Q: The starting design is a nanobody against an RNase H type-1 domain-containing protein from Enterococcaceae. How does it sit?

Target: MLKIFTDAATNLERSGGGIVIISDKQKQLAIPMTEKNNHQAELAVILYALNYLVDHQLNDQSVLLYSDSKTAIKILDQGQTKNKLFLPYLSEFNELAPLFPLLILQWIPEAKNKGADNLARQGLRKEL

Starting nanobody: QVQLVETGGGLVQPGGSLRLSCTASGYLSFFLGMNWVRQAPGKGLEWLSGIIGPENETYYVDSVKGRFTISRDNAKNTLYLQMNSLQPDDTAVYFCARFYGGTDDVSGAKYWGQGTQVTVSS

Backbone model:
């Protein structure tokens, strides 16, 4: 069982992603990203986390992913969106999700996501 | 929609060097795992090298270790393959690719470039 917390931070120019991966140990990632739209950034950091798991061959177990973005969770859970800004992210998610035996997306309050928020702000300050 | 475009192929003499480039466009994250694969004339696909992030961990097939170096420039969303000490049996079409399987399993490839021809001729 992997528990993953994601968050994004945006400014007028770009974004940062924060990812906390919890198993026996805790892995923390602060990543620079290019999305300027806060909803796209939240989608991007979720996809980054899932791609990280696939690339490191950690996708052979159950994954519970937490986000404080109601919009991102809703789009990915519903599996559809009319907003063409989000369609590429949903398309990538649909390719990634079947690679996991069990993938659960869970909304949480921002107050319970402080670790990922801090990492997202660190990512925002990093060079691309 | 992800697009991968390879450049930098050409004709070289044995012992020569080339640097291949692969530029990605679309929403593809520069931290995603990326790979180089080649196909020699009349042969199957051969995985050569992979790089995964964010730590830029690199992997190579034994036949190119010490001769080829994979790298990337995240700001340019560009993947590189520096090829040194080229020999005639390195002649192939070279592709960059995104895999969803293990780093050396070409059957898991999701996105491919069009390829760039490398010819090593005495």
């Amino acid at each position: 069982m992997l528990k993953i917390f994601t968050d994004a931070a945006t400014n007028l120019e770009r974004s940062g992603g924060g990812i906390v991966i919890i198993s026996d140990k805790q892995k923390q990632l602060a990543i620079p990203m290019t999305e300027k739209n806060n909803h796209q950034a939240e989608l991007a950091v979720i996809l980054y986390a899932l791609n990280y798991l696939v690339d490191h061959q950690l996708n052979d177990q159950s994954v519970l992913l937490y986000s404080d973005s109601k919009t991102a969770i809703k789009i990915l859970d519903q599996g559809q969106t009319k907003n063409k800004l989000f369609l590429p992210y949903l398309s990538e998610f649909n390719e990634l999700a079947p690679l996991f035996p069990l993938l659960i997306l869970q909304w949480i309050p921002e107050a319970k996501n402080k670790g990922a928020d801090n990492l997202a702000r660190q990512g925002l300050r990093k060079e691309l | 929609q992800v697009q991968l475009v390879e450049t930098g192929g050409g004709l070289v003499q044995p012992g020569g060097s080339l640097r291949l480039s692969c530029t990605a466009s679309g929403y593809l994250s520069f931290f995603l795992g990326m790979n180089w694969v080649r196909q020699a004339p009349g042969k199957g696909l051969e995985w050569l090298s992979g790089i995964i992030g964010p730590e830029n961990e690199t992997y190579y097939v034994d036949s190119v270790k010490g001769r080829f170096t994979i790298s990337r420039d995240n700001a340019k969303n560009t993947l590189y393959l520096q090829m040194n000490s080229l020999q005639p049996d390195d002649t192939a079409v070279y592709f960059c690719a995104r895999f969803y399987g293990g780093t050396d399993d070409v059957s898991g490839a999701k996105y491919w470039g069009q390829g760039t021809q490398v010819t090593v001729s005495s």

A: All structures and outcomes here are computed rather than measured, so any effect on binding is a prediction. Numbering is sequential along each chain.

In CDR1, Phe31 lies against target Ile31, Pro32 and Tyr48, and Leu32 against target Asn51. In CDR2, Glu55 forms a salt bridge with target Lys27. In CDR3, Tyr100 covers target Val54, Leu96 and Leu99, while Arg98 and Lys110 pair with target Asp55 and Glu95, respectively.

Q: What does Ser29Phe/Phe30Ile/Gly102Arg do?

A: Originally, Ser29 rests on target Tyr48, Phe30 meets target Leu128, and Gly102 grazes target Gln57. The design ranks higher and becomes the parent sequence, the base for further edits. Neither Phe29 nor Ile30 holds a steady contact, and Arg102 only brushes Gln57, so the contacts do not explain the predicted gain.

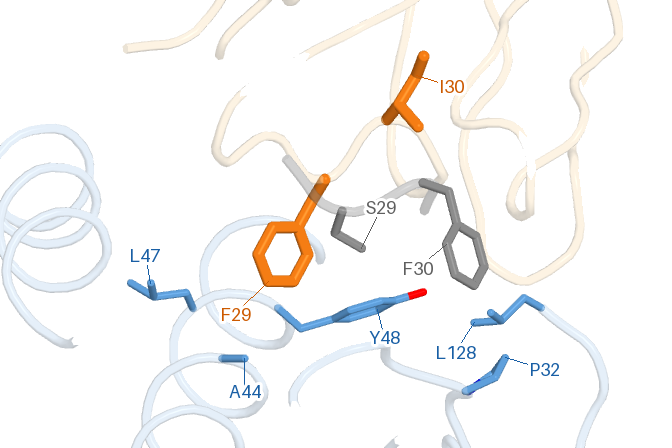
Ser29Phe/Phe30Ile, with old side chains in gray, new ones in orange, and target residues including Tyr48 and Leu128 in blue. Only one of the repeated predictions is pictured each time, with dashes for its possible hydrogen bonds; some don't hold up in repeat predictions, and the text doesn't count them.

Q: And Gly101Arg?

A: Gly101 lightly touches target Val54. The edit is disfavored by the calculation. Arginine finds no lasting partner, and the loop may need glycine's small size or flexibility.

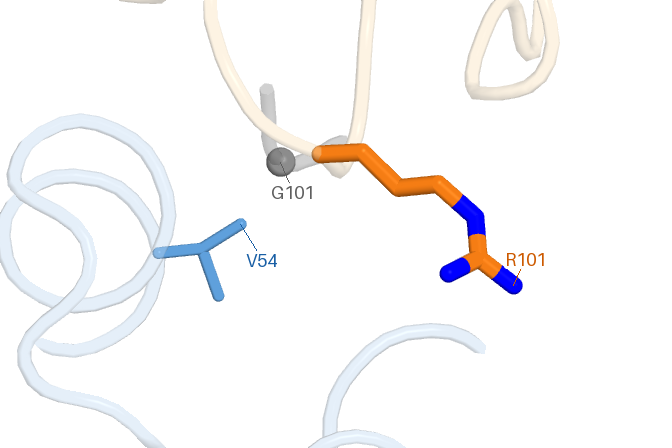
Gly101Arg beside target Val54.

Q: How does Tyr27Leu fare?

A: In the parent sequence, Tyr27 lies against target Leu47, Tyr89 and Glu92. The design ranks about level and is not kept. Leucine gives up those contacts while binder Tyr100 settles against Glu92, which may compensate.

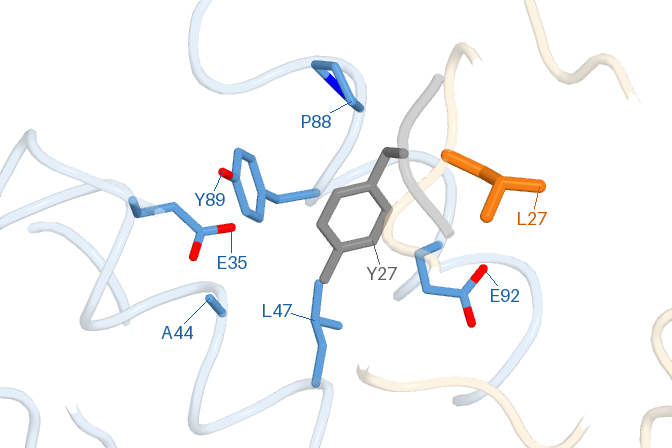
Tyr27Leu with target Leu47, Pro88, Tyr89 and Glu92.

Q: What about Ile52Val/Glu57Asp/Arg102Tyr?

A: Ile52 sits against target Asp55 and His56, while Glu57 skims that histidine and Arg102 skims target Gln57. This design scores below the parent sequence. Val52 keeps only Asp55, and binder Asp57 and Tyr102 make no stable contact. The shorter side chains at 52 and 57 may fail to reach His56, though no edit can be blamed individually.

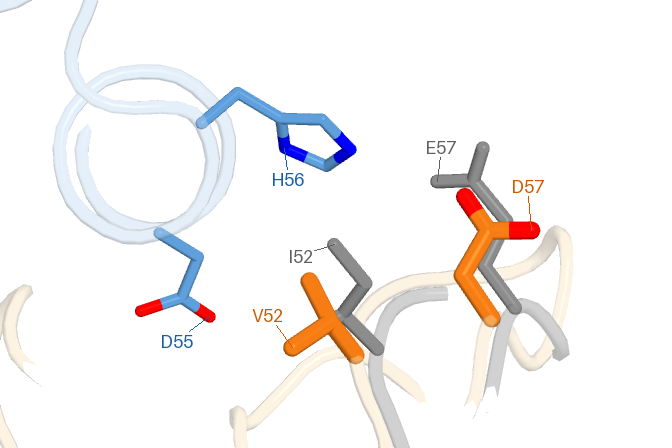
Ile52Val/Glu57Asp near target Asp55 and His56.

Q: What happens with Phe99Leu/Tyr100Phe/Arg102Met?

A: Phe99 and Arg102 have glancing contacts with target Asp55 and Gln57, respectively. Tyr100 covers target Val54, Leu96 and Leu99 and hydrogen-bonds to target Glu92. The ranking is essentially unchanged, and the parent sequence stays. Phe100 lacks the hydrogen bond but covers the same hydrophobic patch, suggesting that the ring matters more than the hydroxyl, unless the other edits mask a cost.

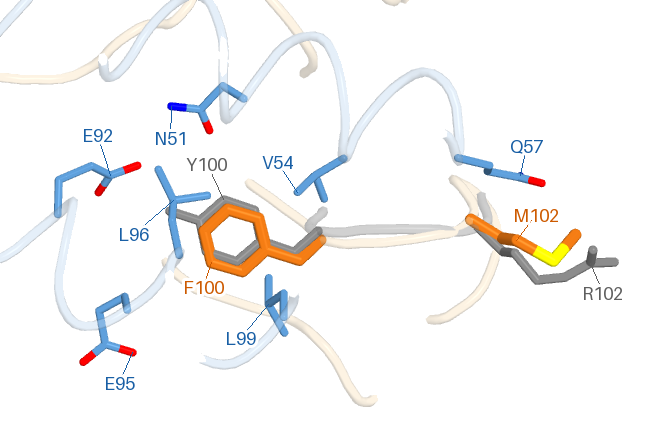
Tyr100Phe/Arg102Met with target Val54, Gln57, Glu92, Leu96 and Leu99.

Q: And Tyr100Thr alone?

A: This replaces the same ring on the hydrophobic patch, along with its hydroxyl at target Glu92. The result is a predicted loss. Thr100 holds no steady contact, and binder Tyr27 leaves target Leu47. Threonine is probably too short to cover the surface that either aromatic residue reaches.

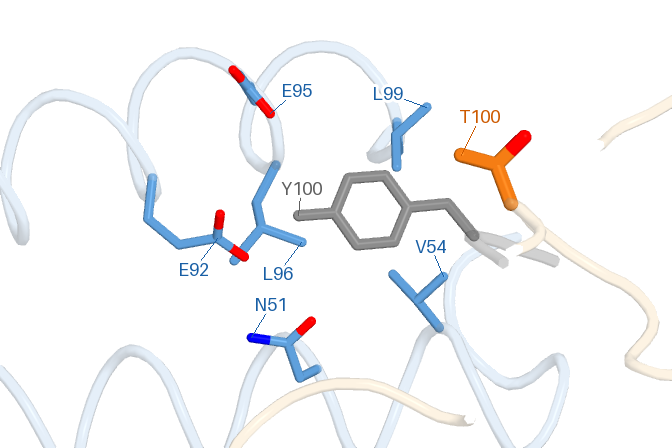
Tyr100Thr with target Val54, Glu92, Leu96 and Leu99.

Q: What does Leu32Trp do?

A: Leu32 rests on target Asn51. With tryptophan, the modelled interface deteriorates sharply. The pose shifts as Trp32 meets target Glu92, Glu95 and Leu96, hydrogen-bonding to Glu92, and binder Leu28 also gains contacts. However, binder Gly33 loses its backbone hydrogen bond to target Asp55, Ile52 leaves target His56, and Tyr27 leaves target Leu47. The bulky indole seems to make its contacts by displacing the surrounding loops.

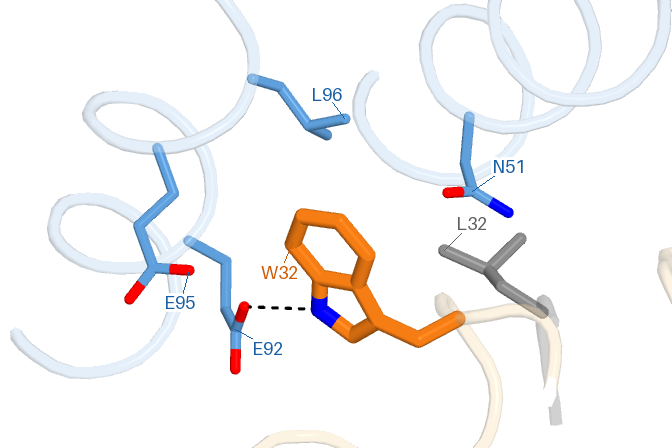
Leu32Trp near target Asn51, Glu92, Glu95 and Leu96, with the old binder laid onto the new pose.

Q: How about Leu32Tyr/Gly33His/Arg102Glu?

A: Leu32 meets target Asn51, the Gly33 backbone bonds to target Asp55, and Arg102 grazes target Gln57. The design ranks far lower. It cannot be placed reliably on the target, so its contacts are unknown. Crowding at 32 and 33 is plausible, as is repulsion between Glu102 and an acidic surface.

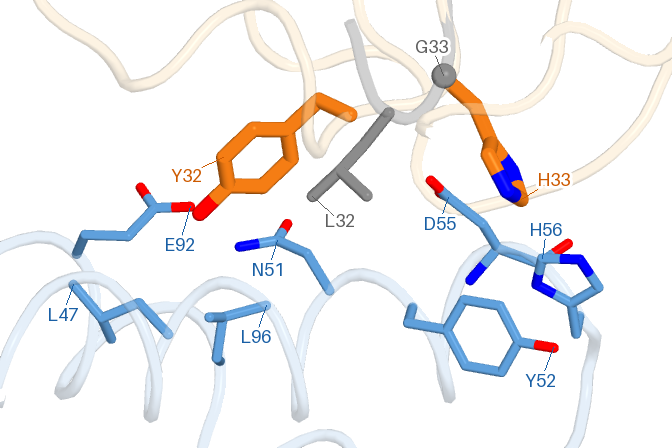
Leu32Tyr/Gly33His laid onto the earlier design's pose, near target Asn51, Tyr52 and Asp55.

Q: What comes of Phe31Arg/Gly53Leu/Tyr100Glu?

A: Phe31 lies on target Tyr48, Gly53 brushes target Tyr52 and His56, and Tyr100 spans the hydrophobic patch and target Glu92. The predicted loss is large. In a shifted pose, Arg31 forms salt bridges with target Glu35 and Glu92, while Leu53 remains peripheral. Glu100 retains only target Leu99, and binder Arg98 loses its hydrogen bond to target Asn51. Placing a charge on the hydrophobic patch may outweigh the new salt bridges, but the edits are not separated.

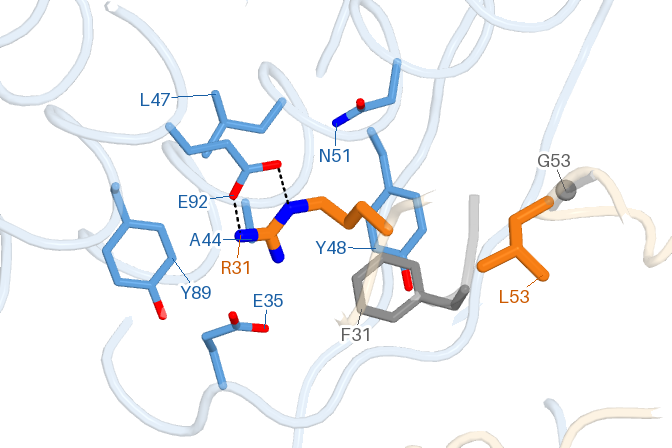
Phe31Arg/Gly53Leu near target Glu35, Tyr48 and Glu92, with the old binder laid onto the new pose.

Q: And Leu32Gly?

A: This edit replaces the leucine resting on target Asn51. It is favored by the calculation and enters the parent sequence. Gly32 only skims target Asn51 and Asp55, but the pose shifts. Binder Arg98 switches its salt bridge from target Asp55 to Glu92, Tyr100 settles against that glutamate, and Glu55 reaches target Leu29, although Tyr27 leaves target Leu47. Removing bulk probably lets the other loops seat better, which fits the results with tryptophan and tyrosine here.

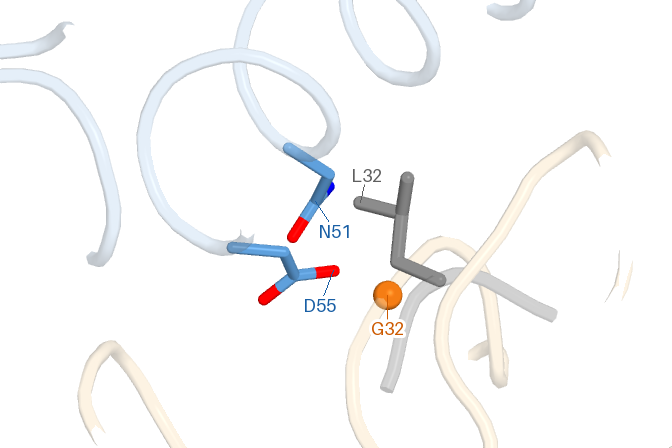
Leu32Gly near target Asn51 and Asp55, with the old binder laid onto the new pose.

Q: What does Ile52Tyr do?

A: Ile52 now leans on target Asp55. The design scores above the parent sequence and replaces it. Binder Tyr52 keeps that contact, and the backbone of binder Gly101 gains a hydrogen bond to the same aspartate. The ring may help indirectly, by positioning CDR3.

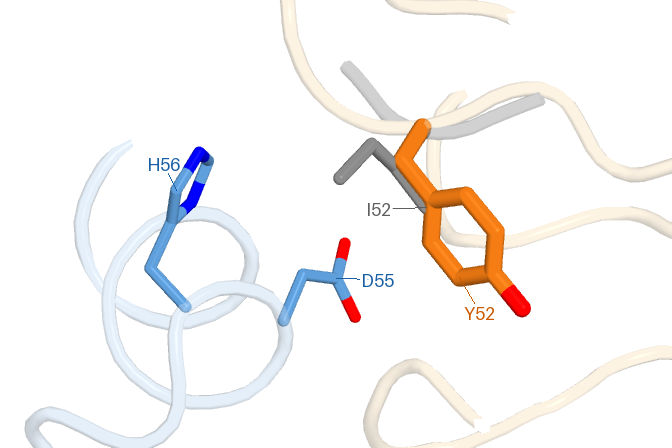
Ile52Tyr beside target Asp55 and His56.

Q: How does Phe29Ser fare?

A: In the current pose, Phe29 lies against target Pro88 and Tyr89. Restoring serine ranks lower. Ser29 merely grazes target Glu92, so the likely cost is the lost fit of phenylalanine against the proline and tyrosine rings.

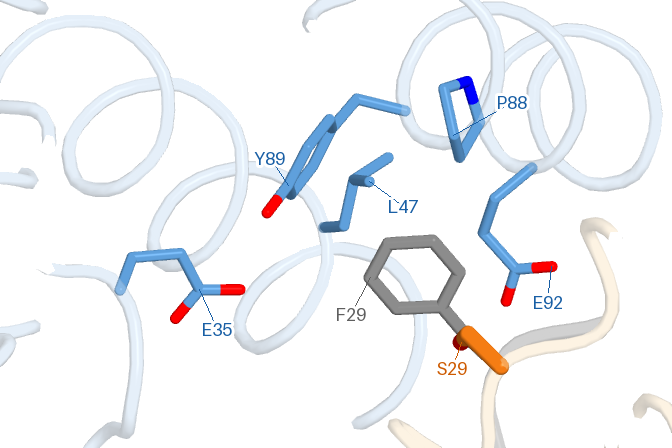
Phe29Ser with target Pro88, Tyr89 and Glu92.

Q: What about Arg102Leu?

A: Arg102 now hydrogen-bonds through its backbone to target Gln57. The calculation disfavors the edit. Leu102 loses the bond and only brushes target Asp55 and Gln57. Arginine may support the loop's shape in this pose; the design that tolerates methionine comes from a parent sequence without that bond.

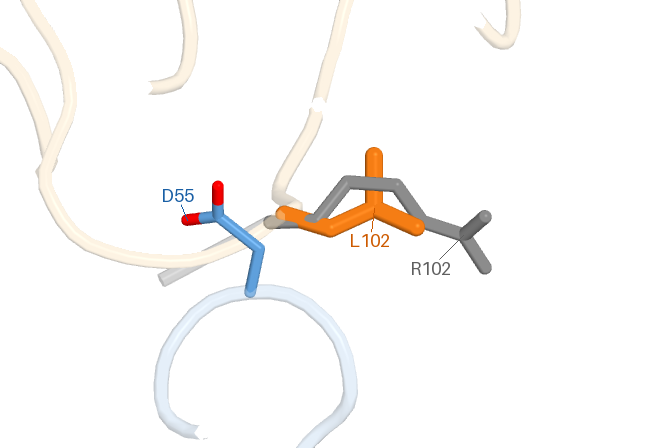
Arg102Leu near target Asp55.

Q: And Thr103Asn?

A: Thr103 has no persistent contact with the target. The design scores below the parent sequence. Asn103 has none either, so the contacts leave this result unexplained.

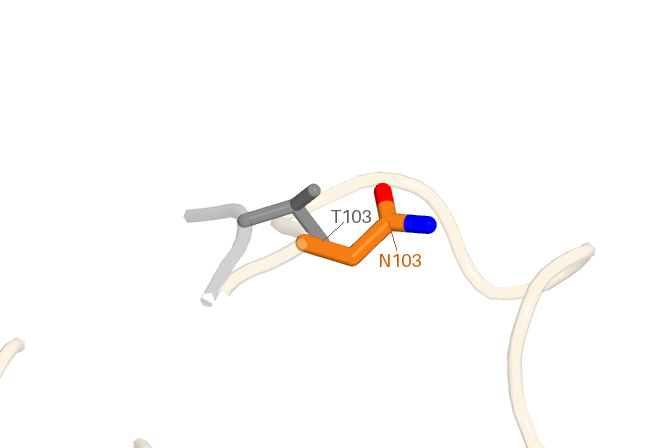
Thr103Asn, with no target residue close enough to be drawn.

Q: What happens with Phe29Lys/Tyr52Lys/Gly53His?

A: Phe29 covers target Pro88 and Tyr89, while binder Tyr52 leans on target Asp55 and Gly53 grazes it. The design is strongly disfavored. Lys29 hydrogen-bonds to target Thr34, Lys52 bonds to the Asp55 backbone and meets target His56, and His53 reaches target Ile31 and Tyr48. Meanwhile, binder Pro54, Glu55 and Glu57 lose their contacts with target Tyr48, Leu29 and His56, respectively. The new contacts apparently cannot offset the lost aromatic packing and a disturbed CDR2.

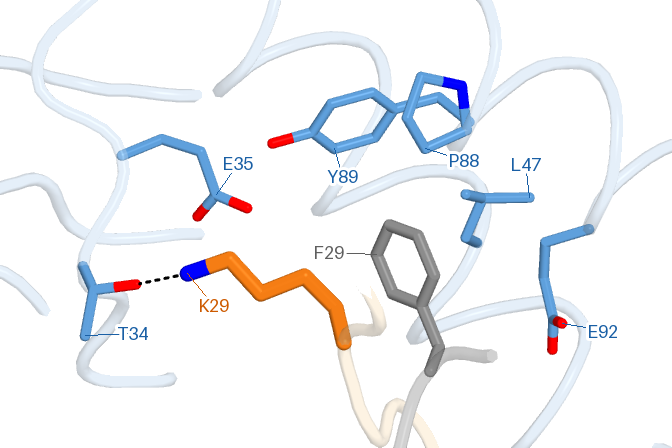
Phe29Lys with target Thr34, Pro88 and Tyr89.

Q: How about Lys110Asn?

A: Lys110 forms a salt bridge with target Glu95. The edit brings a large predicted loss. Asn110, shorter and neutral, finds no steady partner. Binder Tyr100 picks up a hydrogen bond to Glu95, but this appears to be a poor substitute for the charge pair.

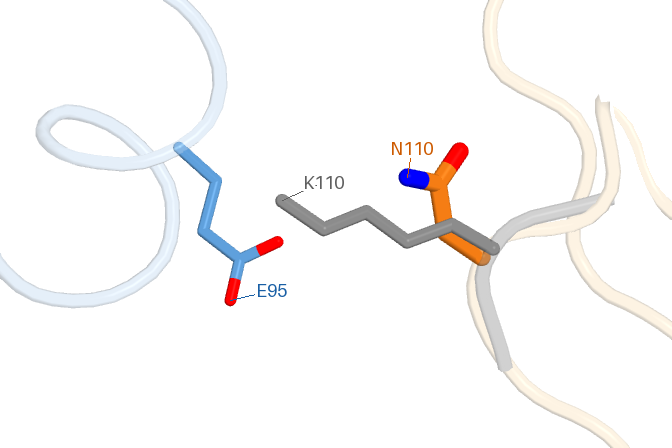
Lys110Asn beside target Glu95.

Q: What does Phe29Val/Gly101Met/Tyr111Glu do?

A: Phe29 rests on target Pro88 and Tyr89, the Gly101 backbone bonds to target Asp55, and Tyr111 lies against target Glu95 and hydrogen-bonds to it. The design scores far below the parent sequence. No dependable pose emerges, so lost packing at 29, crowding at 101 and repulsion between Glu111 and Glu95 are only possibilities.

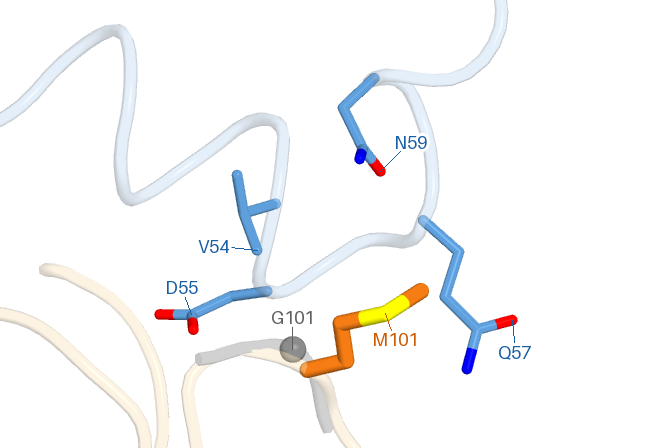
Gly101Met with target Val54, Asp55, Gln57 and Asn59.

Q: Which design ranks highest overall?

A: The one carrying Ser29Phe/Phe30Ile/Leu32Gly/Ile52Tyr/Gly102Arg. It ranks far above the start, and its interface is predicted with confidence.

Final nanobody: QVQLVETGGGLVQPGGSLRLSCTASGYLFIFGGMNWVRQAPGKGLEWLSGIYGPENETYYVDSVKGRFTISRDNAKNTLYLQMNSLQPDDTAVYFCARFYGRTDDVSGAKYWGQGTQVTVSS

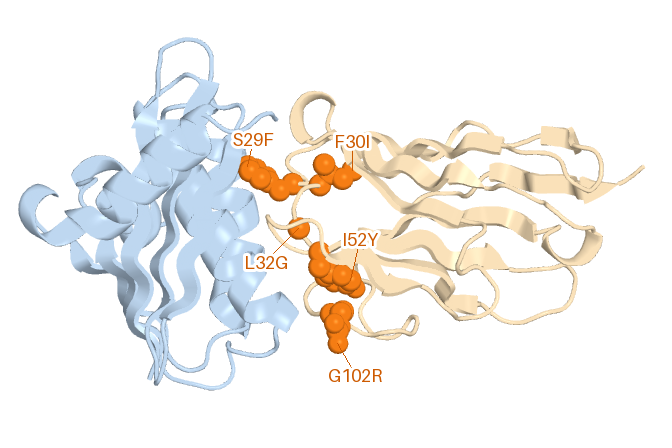
The whole final complex, with the target in pale blue, the binder in pale orange, and side chains that differ from the start as orange spheres.

Q: So what does this target want from a binder?

A: The predictions favor aromatic rings on the nonpolar parts of its helices: Phe29 on target Pro88 and Tyr89, Phe31 on target Leu47 and Tyr48, and tyrosine, or possibly phenylalanine, at 100 on target Leu96 and Leu99. At binder position 52, beside target Asp55, they prefer tyrosine to isoleucine.

They also favor complementary charges, most clearly Lys110 opposite target Glu95. Tyr111 bonds to that same glutamate, Arg98 pairs with target Glu92, and Glu55 pairs with target Lys27, though no single edit tests these or Phe31. Glycine is preferred at binder positions 32 and 101, arginine at 102 and threonine at 103, with the backbone at 101 and 102 bonding to target Asp55 and Gln57.

The calculation disfavors bulk at 32 or 101, small polar replacements for the rings at 29 and 100, and loss of the lysine at 110. Designs that trade interface rings for charged side chains also rank far lower, even when they form new hydrogen bonds or salt bridges.